# Mutations in a minibinder against zinc uptake regulation protein

The target was the zinc uptake regulation protein from Gammaproteobacteria.

Target sequence: MTYHAQKDSVRNLSMTTQKVERVITHAKDRCMQSGARLTPKRETLLALLVTADKPLSPYELVDQYNATTDARMPANSAYRILDFLVGIDLVHKLRSVNKYIACSHITCDHDHAIPQFLICRECSRVNEIMVDEALIKALHNSVADAGYSLMNSHLEIDCLCDRCTK

Starting binder sequence: GLSLEEKERELFRTLKKELSPGKYVVLRQIVKKLRREGQEEKIEKFMKKYLKALAQKPSKAERKKIVEEAIEYLFSPRGQ

The predicted pose of the binder on its target:
């Protein structure tokens, strides 16, 4: 892309603001449905994950929280909030790298297209793809035919990205 | 008085009280990116404008408008 970088940076920030606002609105509704509250700390951590350009470890998230809020969040508080956000499907834990990423489909929450996570094992880039419901159903049926139940709606797939294969 | 760094800290402390947590995060990320791009003068103008407006002890509605205008200024293209 050979655009004007400054213009793109400002436009990207504006789009990020709109995304964060929509995500927070949806998150409040989901919390209410589960009998919980999106507290200021929960909202702040979710917003940090939404605005991040990469998955964050709990320690990276605490560092960003403290830098942003001029506060001092204990690590155990971050783990509890992350567990909460994962439990209501606002955040995904990427177990293979022990990092967290905001769900890119929080506002559209459809089961007909389920995201899968592609993790480049050379550069650590993570990308999310939408896989057709028919393919996911076929995977589920194959797992069931083998006598197992698929416990996760998404997979972490070890890959090499185009940059690392060239 | 206060140093520029101390004035900045006080300003963000005030904005944290007036913005939702999500908007506050986005504001801090915008300022961080502007500093990386070398636009310190834009950040300083934002701070002076907001501090000047707040010194006039605006009403609640006026404060909301001032905050919205300040955020829009930070989003504006460089060279405005």
């Amino acid at each position: 892309m050979t655009y004007h970088a400054q213009k793109d940076s400002v436009r990207n920030l504006s789009m990020t603001t709109q995304k964060v606002e929509r995500v927070i609105t949806h998150a409040k509704d989901r919390c209410m449905q589960s009998g919980a509250r999106l507290t200021p700390k929960r909202e702040t951590l979710l917003a940090l994950l939404v605005t991040a350009d990469k998955p964050l470890s709990p320690y990276e998230l605490v560092d960003q929280y403290n830098a942003t809020t001029d506060a001092r969040m204990p690590a155990n508080s971050a783990y509890r909030i992350l567990d909460f956000l994962v439990g209501i499907d606002l955040v995904h834990k990427l177990r293979s790298v022990n990092k967290y990423i905001a769900c890119s489909h929080i506002t559209c929450d459809h089961d007909h297209a389920i995201p899968q996570f592609l993790i480049c094992r050379e550069c650590s880039r993570v990308n999310e793809i939408m896989v057709d419901e028919a393919l996911i159903k076929a995977l589920h049926n194959s797992v069931a035919d083998a006598g197992y139940s698929l416990m996760n709606s998404h997979l972490e797939i070890d890959c090499l990205c185009d940059r690392c294969t060239k | 008085g206060l140093s520029l760094e101390e004035k900045e800290r006080e300003l963000f402390r005030t904005l944290k009280k007036e913005l939702s947590p999500g908007k506050y995060v986005v504001l801090r990320q915008i300022v961080k990116k502007l500093r990386r791009e070398g636009q310190e003068e834009k950040i300083e103008k934002f701070m002076k404008k907001y501090l000047k407006a707040l010194a006039q002890k605006p009403s609640k509605a006026e404060r909301k408008k001032i905050v919205e205008e300040a955020i829009e200024y930070l989003f504006s293209p460089r060279g405005q």

All structures and binding outcomes described here were computed, not measured.

## Y to F at position 24 and F to L at position 75

Binder Y24 (helix 2) lay against target T68 and hydrogen-bonded to its backbone, while binder F75 (helix 4) covered target L13, S14 and T17. The double mutant was predicted to perform better than the starting design and became the incumbent.

F24 kept the packing without the hydrogen bond, and L75 touched only target L13. Binder Q29 reached target T51, and binder R28 lost its hydrogen bond to the target A67 backbone. These contacts did not clearly explain the gain.

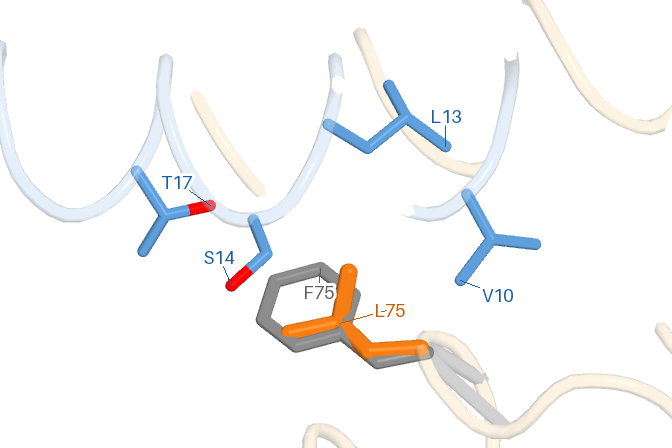
F to L at position 75, with the old side chain gray, the new one orange and target V10, L13, S14 and T17 blue. Here and below, any dashes link polar atoms that lie close in one sampled model; the text follows the consensus of the predictions, so the two can differ.

## F to I at position 24 and P to V at position 77

Binder F24 rested on target T68, and P77, in a binder loop, grazed target Q6 and V10. The pair was a heavy loser for predicted binding and was discarded.

The complex could not be modelled with confidence. Losing either the aromatic ring or proline's backbone constraint could have been responsible.

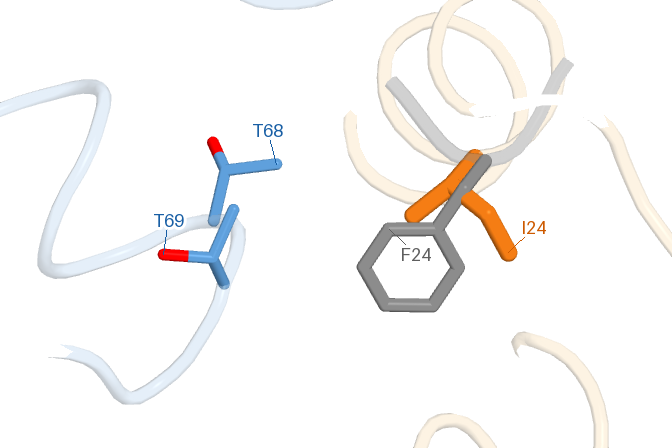
F to I at position 24, with target T68 and T69.

## F to Y at position 24 and S to T at position 76

Binder F24 contacted target T68, and the binder's loop residue S76 brushed target V10. The computed outcome was no real change in binding, and the incumbent stood.

Binder Y24 and R28 regained their hydrogen bonds to the backbone of target T68 and A67, respectively, while T76 made no persistent contact. Such bonds may add little when water can satisfy the same groups.

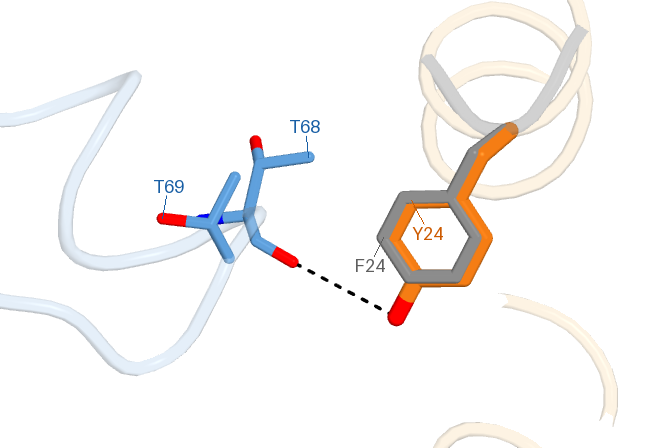
F to Y at position 24, with target T68 and T69.

## F to L at position 24 and E to R at position 37

Binder F24 sat on target T68, and binder E37 (helix 2) hydrogen-bonded to target S9. With both mutations made, the binder was expected to bind far worse, so neither was kept.

R37 retained the hydrogen bond and packed against target S9, but L24 had no stable contact, and binder Q29 left target T51. Leucine may have been a poor substitute for a flat ring, although the charge reversal could also have contributed.

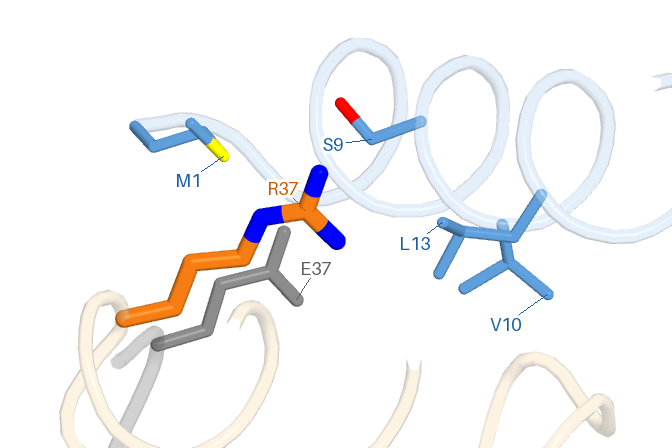
E to R at position 37, with target M1, S9, V10 and L13.

## V to A at position 26

Binder V26 (helix 2) nestled against target T17 and V20. Alanine yielded a binder predicted to grip less firmly than the incumbent, and valine was retained.

A26 only skimmed target T17. The smaller side chain probably left a nonpolar patch underfilled, which a new contact between binder L34 and target L13 did not offset.

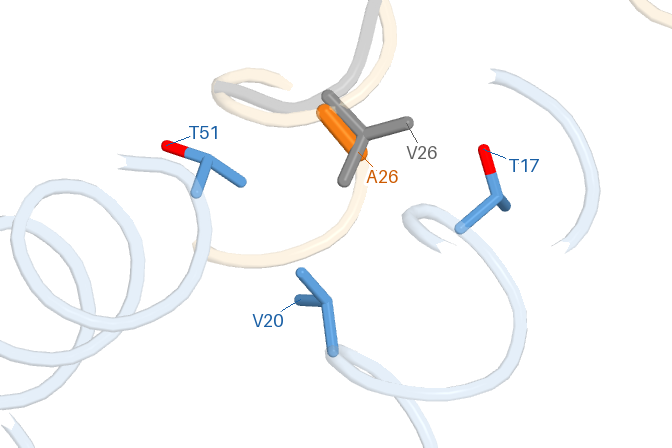
V to A at position 26, with target T17, V20 and T51.

## P to L at position 77

Binder P77 made only glancing contact with target Q6 and V10. The mutant performed far worse than the incumbent in the prediction and was dropped.

L77 found no lasting contact. Binder Q29 lost target T51 and binder E37 lost its hydrogen bond to target S9, although binder R28 regained its bond to target A67. Proline may have shaped the loop in a way that supported the wider interface, which could also account for the earlier result with valine here.

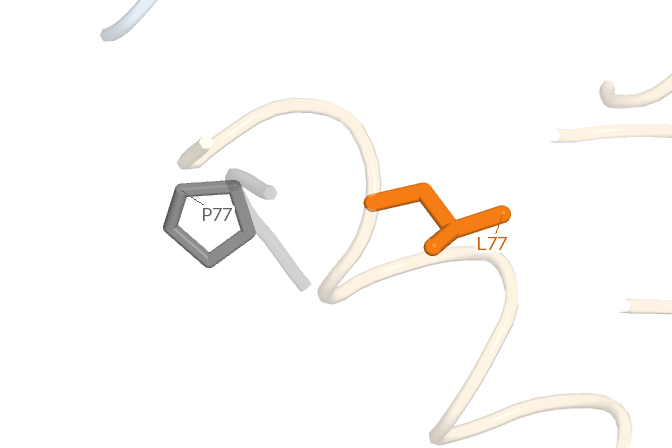
P to L at position 77, with the old binder laid onto the new pose and no target residue near enough to draw.

## V to A at position 67

Binder V67 (helix 4) had no consistent contact with the target. The mutation was a winner for predicted binding and entered the incumbent.

The new alanine was likewise off the interface, so contacts offered no explanation. Alanine's greater helix propensity may have helped the binder's fold.

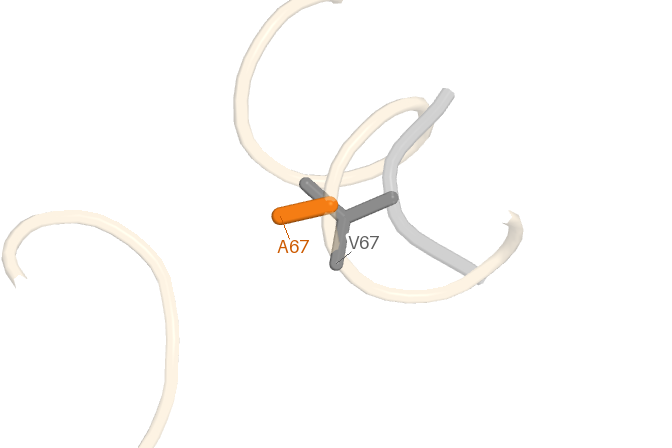
V to A at position 67, with no target residue near enough to draw.

## G to A at position 22 and M to I at position 47

The backbone of binder G22 (helix 2) hydrogen-bonded to target E43, whereas binder M47 (helix 3) had no regular target contact. The modelled outcome was a gain in binding, and both mutations were carried forward.

A22 preserved the hydrogen bond and added packing against target I24 and E43, while I47 stayed off the interface. The added methyl group plausibly filled a small gap, but an internal effect of I47 could not be excluded.

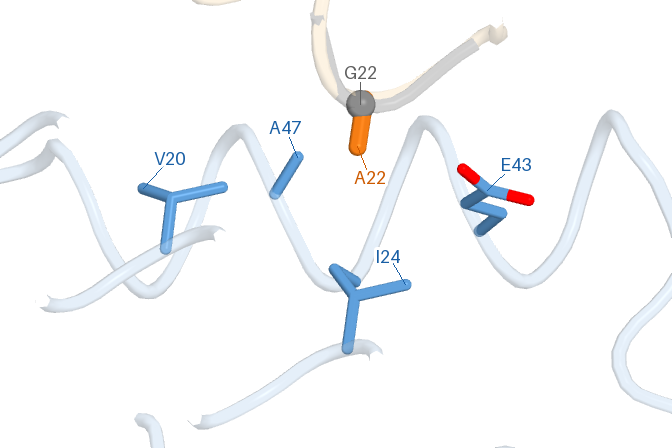
G to A at position 22, with target V20, I24, E43 and A47.

## E to N at position 37 and R to N at position 78

Binder E37 touched target M1 and hydrogen-bonded to target S9, and the binder's loop residue R78 grazed target Y3 and Q6. With these mutations, the binder was predicted to bind equally well, and they were not adopted.

N37 kept target M1 but lost the hydrogen bond, and N78 had no reliable contact. The lost interactions therefore appeared dispensable.

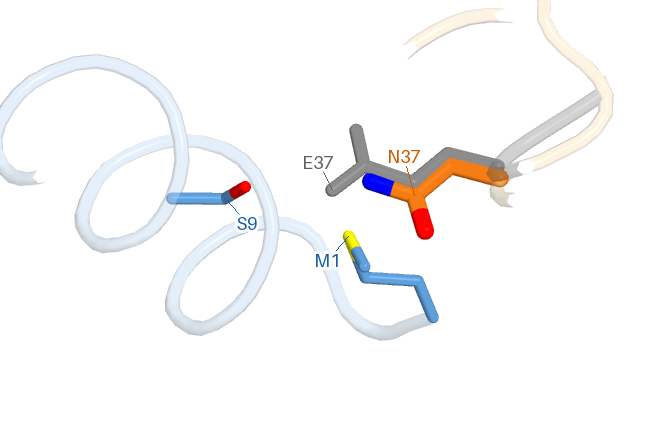
E to N at position 37, with target M1 and S9.

## Q to H at position 29

Binder Q29 (helix 2) leaned on target T51. Histidine yielded a binder with a firmer predicted grip, which became the incumbent.

H29 touched the same threonine, and binder K16 (helix 1) picked up packing against target T69. The more rigid ring may have seated this region better than flexible glutamine did.

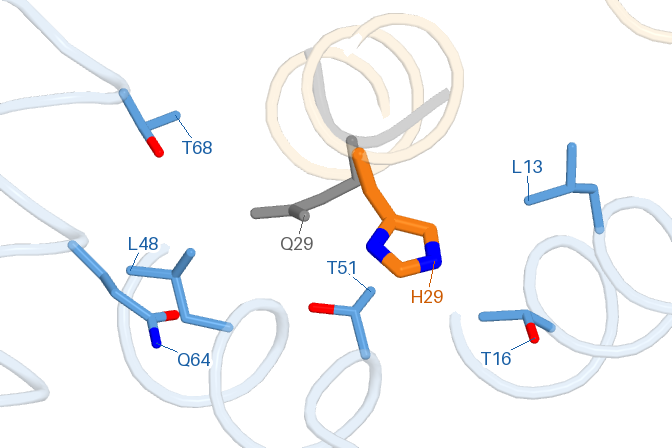
Q to H at position 29, with target L13, T16, L48, T51, Q64 and T68.

## I to M at position 30

Binder I30 (helix 2) lay against target L13. The mutant was computed to perform on par with the incumbent and was set aside.

M30 made the same contact, suggesting that this site accepted either hydrophobic shape.

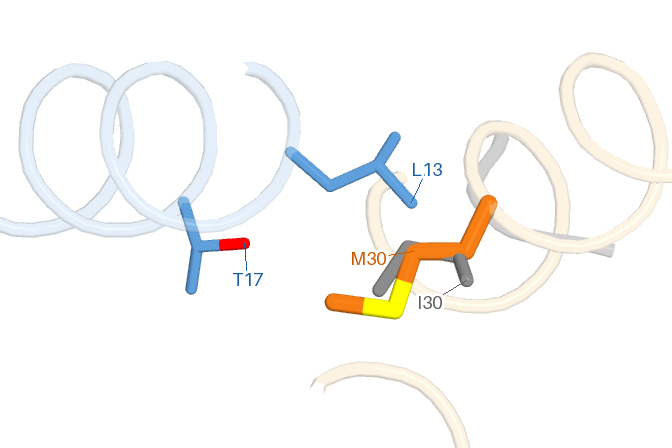
I to M at position 30, with target L13 and T17.

## A to E at position 22

Binder A22 packed against target I24 and E43, with a backbone hydrogen bond to the latter. Glutamate was a loser for predicted binding, so alanine stayed.

E22 kept these contacts and reached target V20, but brought its negative charge close to target E43. Repulsion probably outweighed the extra packing.

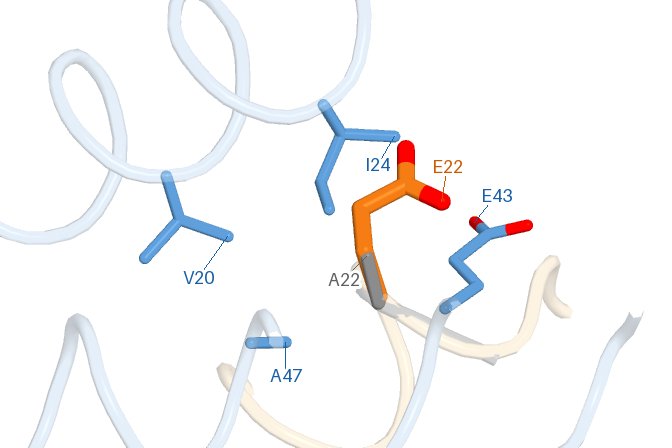
A to E at position 22, with target V20, I24, E43 and A47.

## F to Y at position 24

Binder F24 still rested on target T68. The predicted outcome of tyrosine alone was essentially unchanged binding, and phenylalanine remained.

Y24 packed on target T68 without a hydrogen bond, and binder K16 lost its packing on target T69. The two rings seemed interchangeable, hinting that the first mutant's gain came from L75.

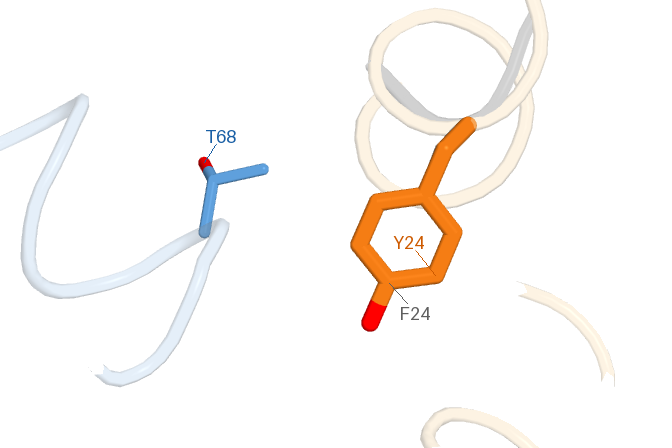
F to Y at position 24, with target T68.

## R to F at position 28

Binder R28 (helix 2) contacted target T68 and hydrogen-bonded to its backbone. With phenylalanine, the binder was expected to bind just as well, and the incumbent was kept.

F28 lay across target A67 and T68, and binder L75 reached target T17. Added packing may have compensated for the lost hydrogen bond.

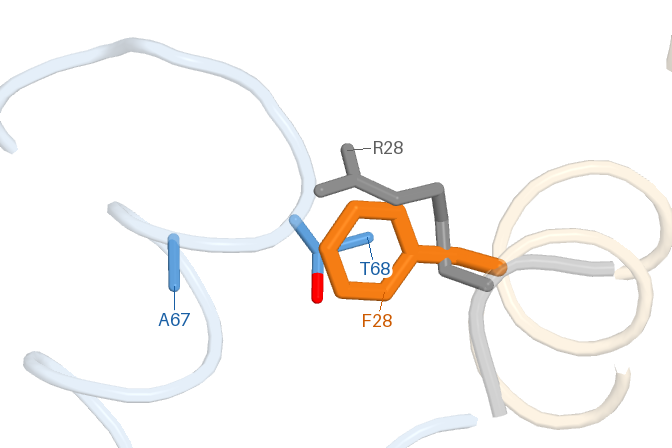
R to F at position 28, with target A67 and T68.

## Q to M at position 39

The binder's loop residue Q39 lightly touched target M1 and Q6. Methionine yielded a binder modelled to grip about as firmly as the incumbent, and was not retained.

M39 packed against target Q6, a contact perhaps too peripheral to matter.

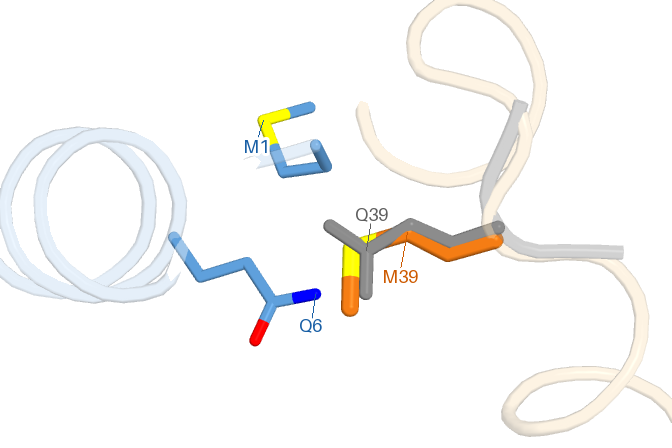
Q to M at position 39, with target M1 and Q6.

## Final design and the target's preferences

The best design carried A22, F24, H29, I47, A67 and L75. It had a confidently modelled interface and was predicted to bind far better than the starting design.

Final binder sequence: GLSLEEKERELFRTLKKELSPAKFVVLRHIVKKLRREGQEEKIEKFIKKYLKALAQKPSKAERKKIAEEAIEYLLSPRGQ

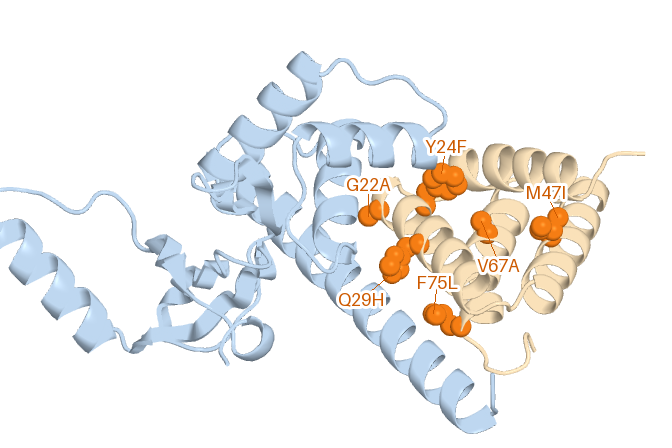
The final complex, with the target pale blue, the binder pale orange and side chains that differ from the start as orange spheres.

Binder helix 2 carried most of the interface. The predictions favored a small, uncharged residue at position 22 beside target I24 and E43, an aromatic ring at 24 on target T68, valine over alanine at 26 against target T17 and V20, and histidine at 29 on target T51. Target L13 was met by hydrophobic binder residues at 30 (isoleucine or methionine) and 75 (leucine), alongside binder K33. Binder K16 on target T69, P21 on target P40 and E43, and V25 on target T44, A47 and L48 were never varied.

Binder positions 28 and 39 tolerated hydrophobic replacements, and the hydrogen bonds from side chains 24, 28 and 37 appeared optional. Outside the main contacts, the predictions favored alanine at binder position 67 and proline at 77. They argued against placing negative charge near target E43, shrinking binder V26 or replacing binder P77 and, less certainly, against an aliphatic side chain at binder position 24.